An arginine on a helix of the target sits near the middle of this binding site, with glutamates along the same helix and a leucine-bearing strand nearby. The target is a C-type lectin domain-containing protein from Percomorphaceae, possibly just one domain of it, and the binder is a 65-residue miniprotein of two helices. All the structures and binding effects described here come from computation, and none has been measured.

Target sequence: MDTSEDHKSLKKKGSEHCLVGLDDPTPNVKVPRIEKTWEEALEHCRGNHGDLTSLLSETGNLLVQREIQDPTFTQQVWVGLRFLGDTWLWANGDPLEFQAWNQTGDPDQQCPVQKRCGALTKQGEWENRDCQEKLNFICNEIR

Starting binder: QKQRIKYLEEQLRDIELMIKMNEERIKEYKKDGKKKKAKKLERALKKFKKVYKKYKKKLKRAKAQ

This is the structural model for those sequences.
Amino acid sequence: MDTSEDHKSLKKKGSEHCLVGLDDPTPNVKVPRIEKTWEEALEHCRGNHGDLTSLLSETGNLLVQREIQDPTFTQQVWVGLRFLGDTWLWANGDPLEFQAWNQTGDPDQQCPVQKRCGALTKQGEWENRDCQEKLNFICNEIR
Amino acid sequence: QKQRIKYLEEQLRDIELMIKMNEERIKEYKKDGKKKKAKKLERALKKFKKVYKKYKKKLKRAKAQ
Repeated sequence: MDTSEDHKSLKKKGSEHCLVGLDDPTPNVKVPRIEKTWEEALEHCRGNHGDLTSLLSETGNLLVQREIQDPTFTQQVWVGLRFLGDTWLWANGDPLEFQAWNQTGDPDQQCPVQKRCGALTKQGEWENRDCQEKLNFICNEIR
Repeated sequence: QKQRIKYLEEQLRDIELMIKMNEERIKEYKKDGKKKKAKKLERALKKFKKVYKKYKKKLKRAKAQ
């Protein structure tokens, strides 16, 4: 009966609860430990065979939210959201159908004079922010 | 007005940068044989160029006022 203790012990490495599937199959994303403006972040991701991450579903949003929880990261991290013309767009051309804007961040097309880039908060909501702010950012990996 | 002209000029600069970065990425995808990914970005590039032309006209009109 004591063999189950060792299995449970091994499966709890580095996590407080169930580790099954959550630690190992991270999304194909990385948060570099450097802060950059939105444009610098896009160039960084593309220079490393990736792109600034698109958040296309609630599930994808939650998975990325998990990846930015390290307290050494900025409170918000850049994602591929950019306001161009009259609308928000993903930099890589993904369709913007899923949205997770916070209540106080107003992505309303009428008002974004200077905050024309989008970031993900540690709470999983999107905010518009000044594109010249230096934040951590999240790159997807392109296979 | 002057604020509108500045806003439109900033938007055009941002759009132009996005166009150039996507054109560069499309070339890389084609070089690597990733035709589906190149095609996806070519469609996005068309959208960005359309927005660029629209805002170029808006800027021209704003400067004429």

That arginine is the target's Arg46, which initially hydrogen-bonds to binder Asn22. Nearby, binder Met18 nestles among target Trp38, Leu42, Leu84 and Ala91, while the binder's second helix runs past target Asn92, Leu89 and Gly85. A script picks the replacements, always in the binder, and each candidate is built from and compared with the current lead, beginning with the starting design.

## Candidate 1: Ala44Asp/Lys58Arg

Both positions are on the second helix. Ala44 only grazes target Asn92 and Gly93, and Lys58 has no consistent partner. The candidate ranks lower and is dropped. The model cannot place it reliably on the target, so there are no new contacts to read. A carboxylate may fit poorly so close to the target's loop, but the two replacements cannot be separated.

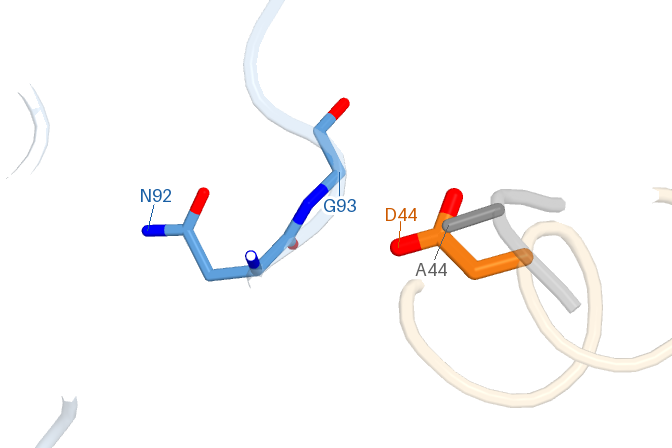
Ala44Asp beside target Asn92 and Gly93, with the old side chain in gray, the new one in orange and the target's residues in blue. In every panel, a dashed line is a polar contact in that particular model; the discussion ignores those that don't recur across predictions.

## Candidate 2: Glu10Ser/Arg25Tyr

On the first helix, Glu10 makes no lasting contact. Arg25 hydrogen-bonds to the backbone of target Arg46 and Gly50, which brings its charge close to Arg46's own. Predicted affinity rises, and this pair becomes the current lead. Tyr25 lies against Arg46, while Ser10 hydrogen-bonds to target Arg116 in place of binder Gln11. Trading charge repulsion for an aromatic ring, a good partner for arginine, is a plausible cause, though position 10 may contribute.

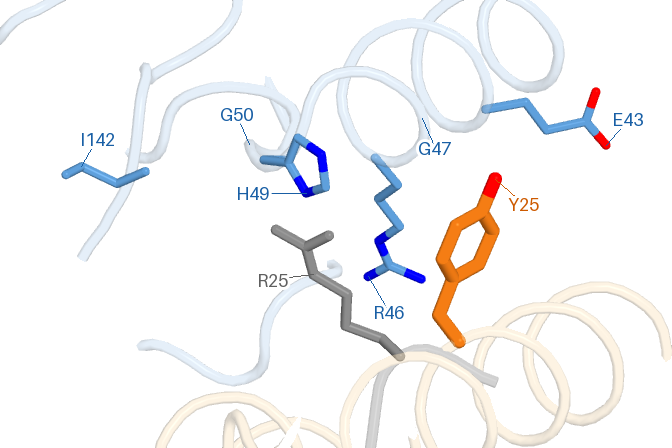
Arg25Tyr among target Glu43, Arg46, Gly47, His49, Gly50 and Ile142.

## Candidate 3: Gln11Pro/Tyr55Asn

Gln11 and Tyr55, on opposite helices, both touch target Gly85 and hydrogen-bond to its backbone, and Gln11 also leans on target Arg116. The prediction is about level, so the current lead stays. Pro11 hardly reaches the target, Asn55 touches Gly85 without the hydrogen bond, and binder Tyr7 picks up target Val113. Either the lost bonds are worth little or the new contact makes up for them.

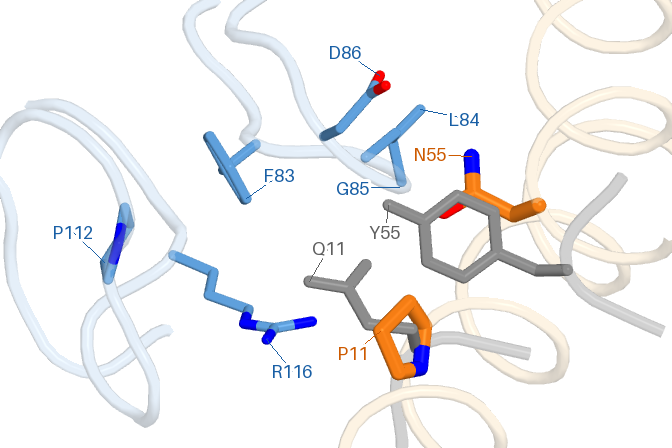
Gln11Pro/Tyr55Asn near target Leu84, Gly85, Asp86 and Arg116.

## Candidate 4: Leu17Ile

Leu17, on the first helix, rests against target Glu39. With isoleucine the ranking is essentially unchanged, and leucine is kept. Ile17 makes the same contact, as might be expected of an isomer that likewise offers nothing polar to the carboxylate.

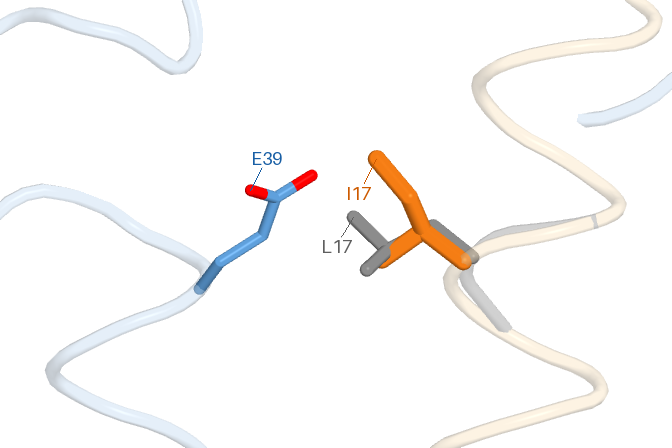
Leu17Ile next to target Glu39.

## Candidate 5: Gln11Arg

Gln11 bonds to the backbone of target Gly85 and touches both that residue and target Arg116. Arginine here is predicted to weaken binding and is not adopted. It preserves the backbone bond but brings a positive charge up to Arg116, and binder Lys40 loses touch with target Asn92. Since proline was tolerated in candidate 3, added repulsion is a likelier explanation than any need for glutamine.

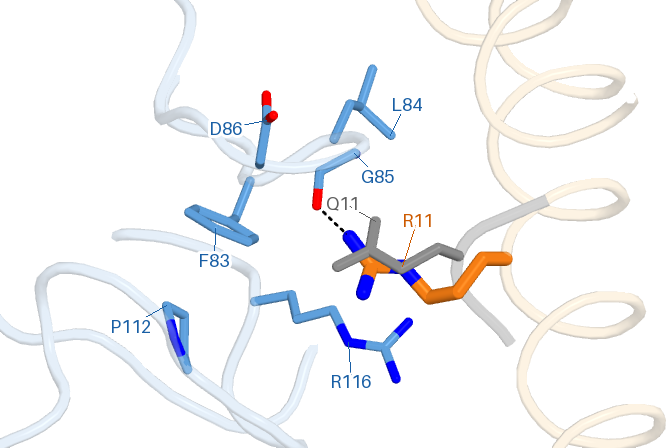
Gln11Arg near target Leu84, Gly85, Asp86 and Arg116.

## Candidate 6: Lys37Tyr

Lys37, early in the second helix, hydrogen-bonds to the backbone of target His49 and lies against target Ile142. The tyrosine version comes out ahead in the prediction and takes over as the current lead. Tyr37 retains Ile142, adds contact with target Asp51, and hydrogen-bonds to Asp51 and target Asn92. Binder Tyr29 also engages target Gly50 and Ile142, and binder Asp32 bonds to His49. A rigid ring with a polar tip seems well suited to this mixed patch and may help seat its neighbours.

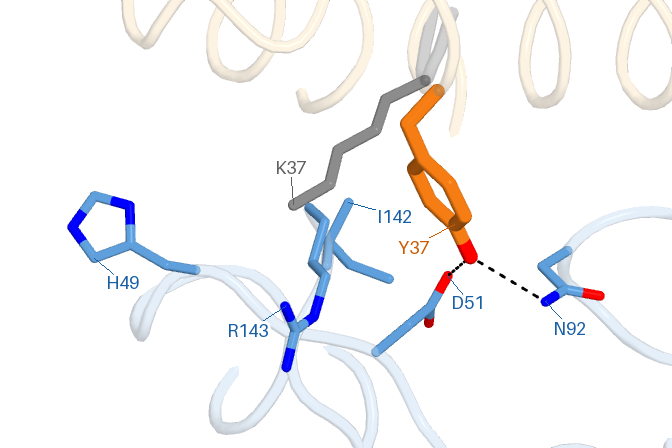
Lys37Tyr among target His49, Asp51, Asn92, Ile142 and Arg143.

## Candidate 7: Tyr25Glu/Leu41Gln

Tyr25 and Leu41 both touch target Arg46, and Leu41 also meets target Asn92. Predicted affinity falls sharply, and the pair is discarded. Glu25 still lies along Arg46 but sits near the like charge of target Asp51, while Gln41 keeps only Asn92. The hydrogen bonds from binder Tyr29 and Asp32 disappear too. Repulsion and poorer nonpolar cover around Arg46 could each be responsible.

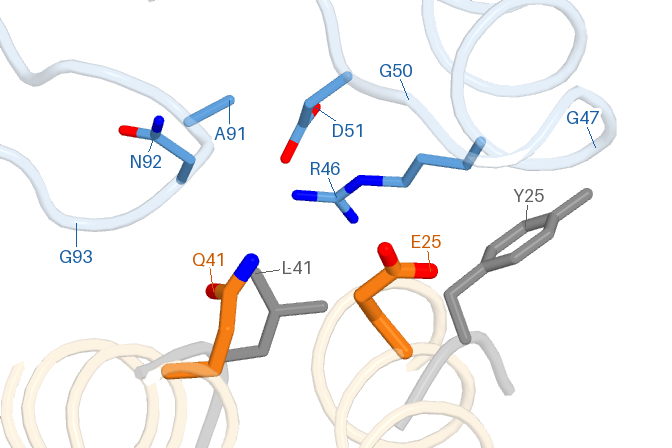
Tyr25Glu/Leu41Gln around target Arg46, Gly50, Asp51 and Asn92.

## Candidate 8: Asp14Lys/Val51Tyr

Asp14, on the first helix, forms salt bridges with target Arg82 and Arg116. Val51, on the second, just brushes target Gly85. This candidate ranks far lower, leaving the current lead in place. Lys14 loses the bridges and scarcely meets Arg82, whereas Tyr51 spreads over target Gly85, Thr87 and Leu89. Reversing a charge that faces arginines is the obvious suspect, although the bulky tyrosine is not tested alone.

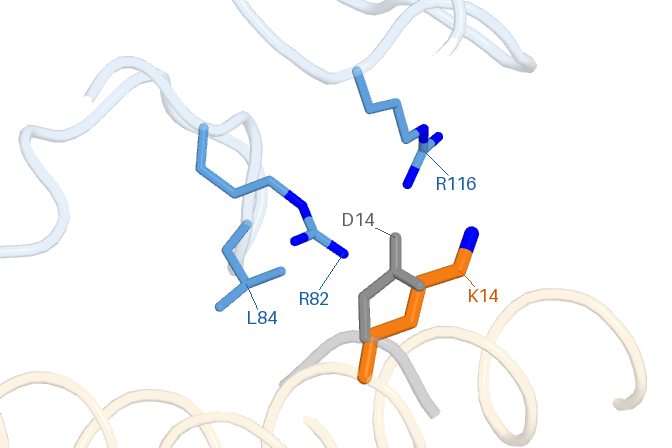
Asp14Lys facing target Arg82, Leu84 and Arg116.

## Candidate 9: Leu41Tyr/Lys54Asp

Leu41 sits against target Arg46 and Asn92, and farther down the second helix Lys54 pairs with target Asp86. The result comes out behind in the prediction and is set aside. Tyr41 gains a hydrogen bond to target Asp51 but leaves Arg46, and Asp54 finds no partner. Binder Tyr29 and Asp32 again lose their hydrogen bonds. Crowding at position 41, the missing salt bridge, or both may outweigh the gain.

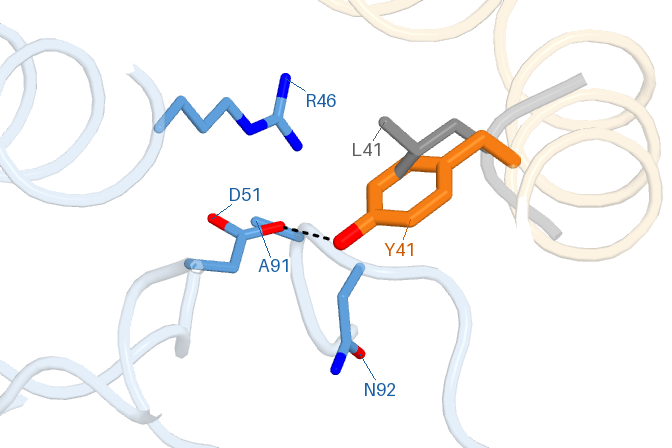
Leu41Tyr among target Arg46, Asp51, Ala91 and Asn92.

## Candidate 10: Leu17Val/Leu41Glu

Leu17 contacts target Glu39, while Leu41 contacts target Arg46 and Asn92. Together the replacements are predicted to weaken binding greatly, and neither is kept. No dependable bound arrangement emerges. Burying a carboxylate at position 41, near target Asp51, could be costly, but the shorter valine may share the blame.

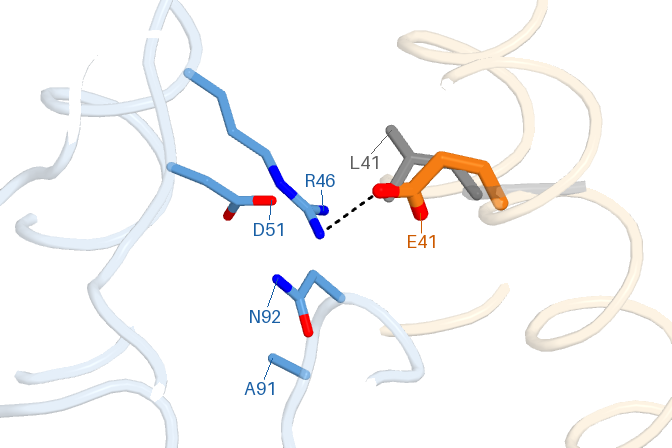
Leu41Glu among target Arg46, Asp51, Ala91 and Asn92.

## Candidate 11: Leu17Lys/Lys34Asp

Leu17 lies on target Glu39, and Lys34, in the loop between the binder's helices, touches target Ile142 and Arg143. The candidate ranks lower, so the current lead holds. Lys17 forms a salt bridge with Glu39, and Asp34 forms one with Arg143 while giving up Ile142. These attractive pairings do not explain the result, though exposed salt bridges often barely repay the cost of displacing water.

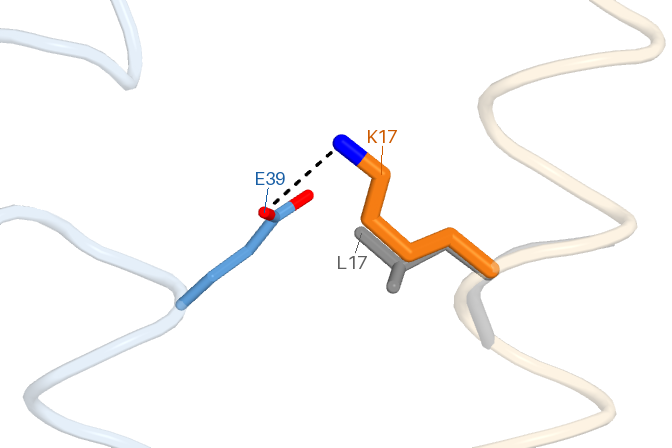
Leu17Lys next to target Glu39.

## Candidate 12: Leu17Tyr

Leu17 again has target Glu39 as its sole partner. This replacement is predicted to strengthen binding, and it joins the current lead. Tyr17 still rests on Glu39, and now hydrogen-bonds to that residue's backbone and to target Glu43, a helical turn away. It probably succeeds by retaining leucine's packing while adding a hydroxyl for this acidic helix, even though binder Asp14 ends up nearer the like charge of Glu39.

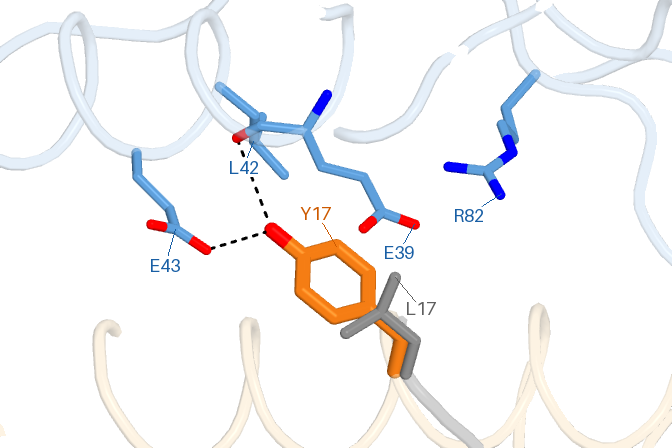
Leu17Tyr among target Glu39, Leu42, Glu43 and Arg82.

## Candidate 13: Ser10Gly

Ser10 hydrogen-bonds to target Arg116. Removing its side chain leaves predicted affinity about where it was, and serine stays. Gly10 makes only glancing contact, so the bond appears dispensable. It is therefore unlikely to account for the improvement in candidate 2.

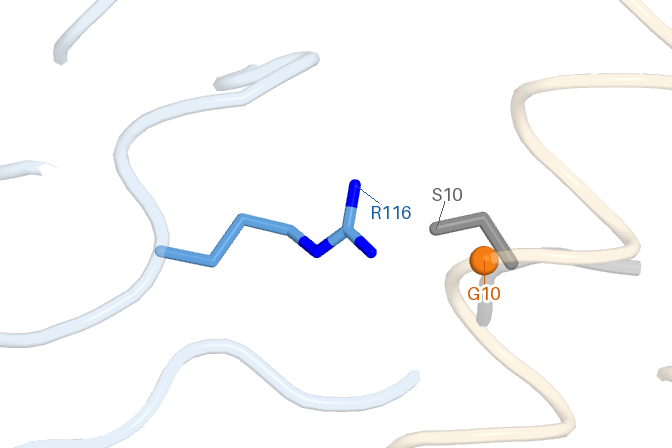
Ser10Gly beside target Arg116.

## Candidate 14: Tyr25Ile/Tyr37Lys

Tyr25 lies against target Arg46, while Tyr37 bonds to target Asp51 and Asn92 and touches target Ile142. The pair finishes far behind in the prediction, and both tyrosines are retained. Ile25 still meets Arg46, but Lys37 returns to the backbone of target His49. Binder Tyr29 loses target Gly50 and Ile142, and binder Met21 loses target Leu42. Undoing candidate 6 likely explains part of the drop, and losing the ring at position 25 may add to it.

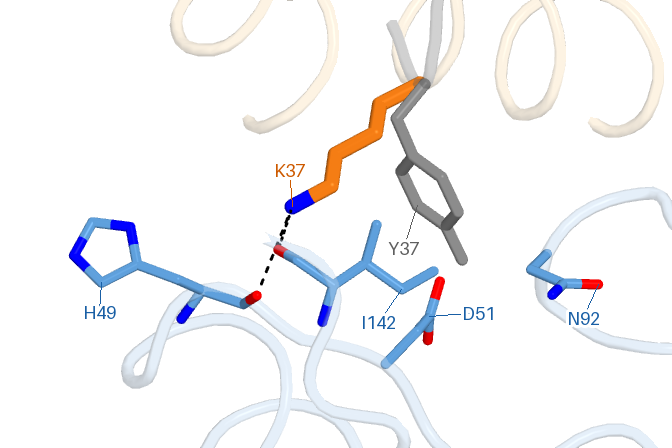
Tyr37Lys among target His49, Asp51, Asn92 and Ile142.

## Candidate 15: Asp14Trp/Lys34Tyr

Asp14 bridges to target Arg82 and Arg116 despite the nearby target Glu39, and Lys34 touches target Ile142 and Arg143. Predicted affinity falls steeply, so the current lead is unchanged. Trp14 lies against Glu39 and Arg82 with no salt bridges, while Tyr34 keeps the lysine's partners. Binder Met21 also slips off target Leu42. As in candidate 8, the evidence points toward the lost carboxylate without isolating it.

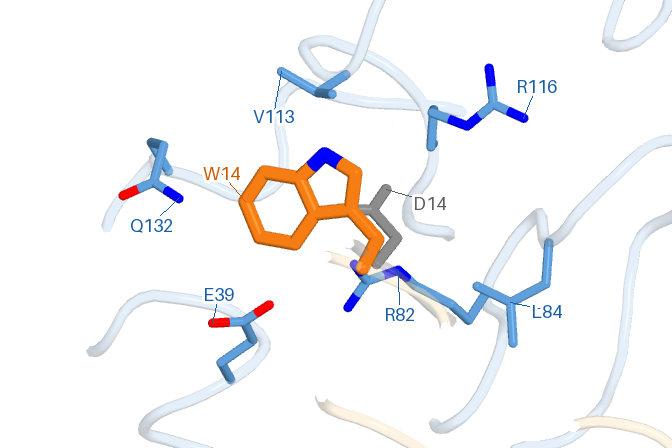
Asp14Trp among target Glu39, Arg82, Leu84 and Arg116.

## Candidate 16: Gln1Asn/Val51Met

Gln1, at the binder's tip, has no regular target contact, and Val51 only skims target Leu84 and Gly85. This candidate ranks higher and becomes the current lead. Asn1 remains unengaged, while Met51 settles against Leu84 and Gly85. Binder Tyr7 and Tyr55 gain hydrogen bonds to target Asp86 as binder Lys54 loses its salt bridge there, and binder Ile15 leaves Leu84. A longer, flexible nonpolar chain filling the gap is the likely benefit, though methionine is not tested alone.

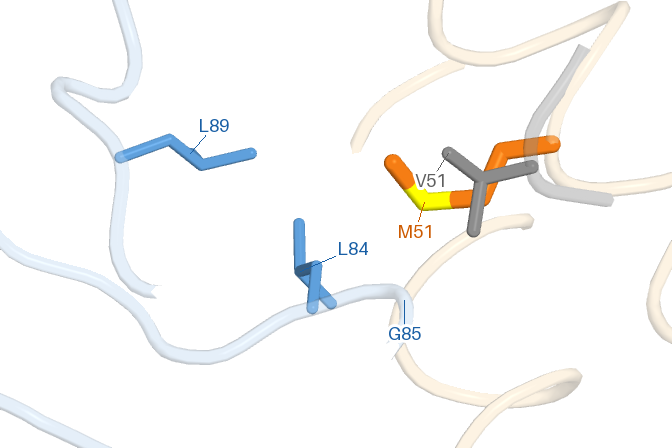
Val51Met beside target Leu84, Gly85 and Leu89.

## Candidate 17: Ala44Glu

Ala44 lightly touches the target loop at Ala91, Asn92 and Gly93. With glutamate, predicted affinity falls, and alanine is kept. Glu44 presses on Gly93, while binder Met18, Leu41 and Phe48 lose contact with target Ala91, Arg46 and Leu89, respectively. A larger, charged side chain seems to wedge the surfaces apart, which would also fit the aspartate in candidate 1.

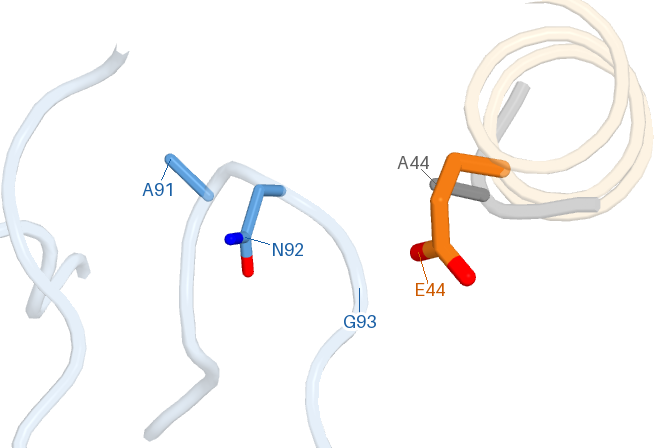
Ala44Glu against target Ala91, Asn92 and Gly93.

## Candidate 18: Lys47Arg

Lys47, on the second helix, has no persistent partner on the target. Arginine makes no appreciable difference to the ranking and is not carried forward. It just reaches target Leu89, presumably too lightly to matter, and the charge is the same.

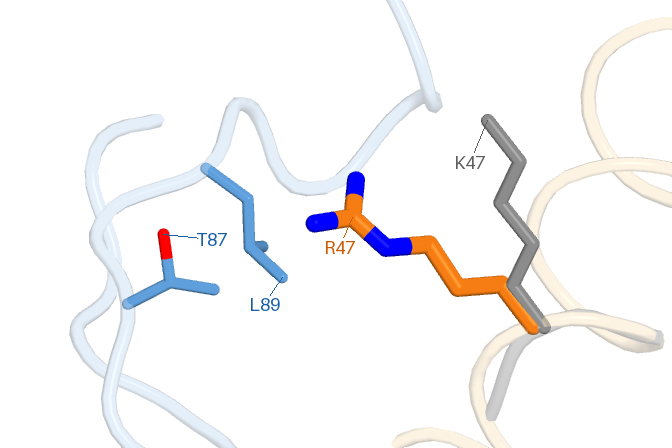
Lys47Arg near target Thr87 and Leu89.

## Candidate 19: Asn22Glu

Asn22, on the first helix, hydrogen-bonds to target Arg46. The candidate draws roughly even in the prediction, so asparagine remains. Glu22 makes a salt bridge with Arg46, binder Gln11 and Ile15 regain packing contacts, and binder Tyr25 loses target Gly47. The stronger charge attraction may be offset by the cost of stripping water from a carboxylate.

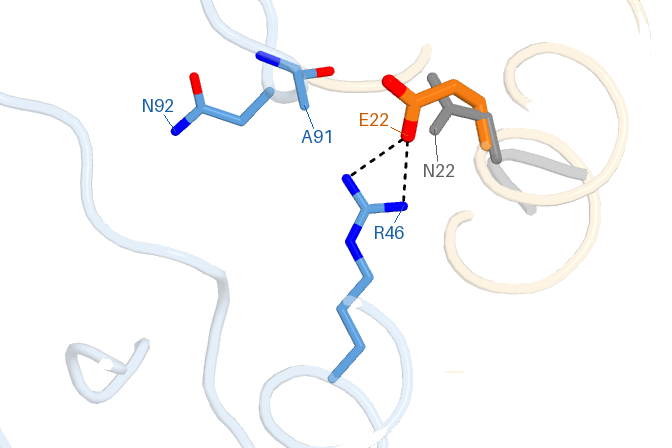
Asn22Glu beside target Arg46, Ala91 and Asn92.

## The final design

The best design overall is candidate 16, which carries Gln1Asn/Glu10Ser/Leu17Tyr/Arg25Tyr/Lys37Tyr/Val51Met. It ranks far higher than the starting binder, and its interface is modelled with confidence.

Final binder: NKQRIKYLESQLRDIEYMIKMNEEYIKEYKKDGKKKYAKKLERALKKFKKMYKKYKKKLKRAKAQ

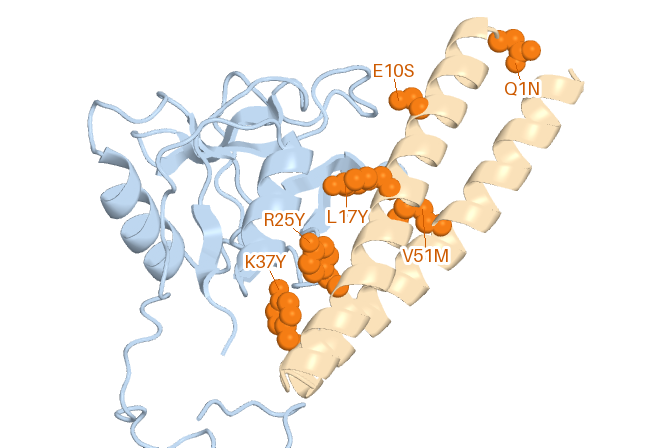
The whole final complex, with the target in pale blue, the binder in pale orange and side chains that differ from the start as orange spheres.

## What this target wants from a binder

The predictions favor a nonpolar centre bordered by tyrosines that both pack and hydrogen-bond. The clearest evidence, from single replacements, is for binder Tyr17 at target Glu39 and Glu43, and binder Tyr37 at target Asp51, Asn92 and Ile142. Paired replacements also support a ring at binder position 25 against target Arg46, and methionine at position 51 against target Leu84 and Gly85. Binder Met18, Met21 and Phe48 cover the target's hydrophobic patch of Trp38, Leu42, Leu84 and Leu89, though they are never varied.

The predictions also favor keeping binder Asp14 opposite target Arg82 and Arg116, and binder Leu41 against target Arg46 and Asn92. Every candidate that changes either ranks lower, albeit always with a second replacement present. Binder position 44 appears to need something small and neutral, while positions 10, 22 and 47 tolerate the alternatives tried.

The things to avoid are positive charge facing the target's arginines, acidic side chains against its Asn92 and Gly93 loop or near its Asp51, and the assumption that another salt bridge must help. In these predictions, a side chain that fits closely and leaves neighbouring contacts intact tends to do better than one that merely supplies the opposite charge.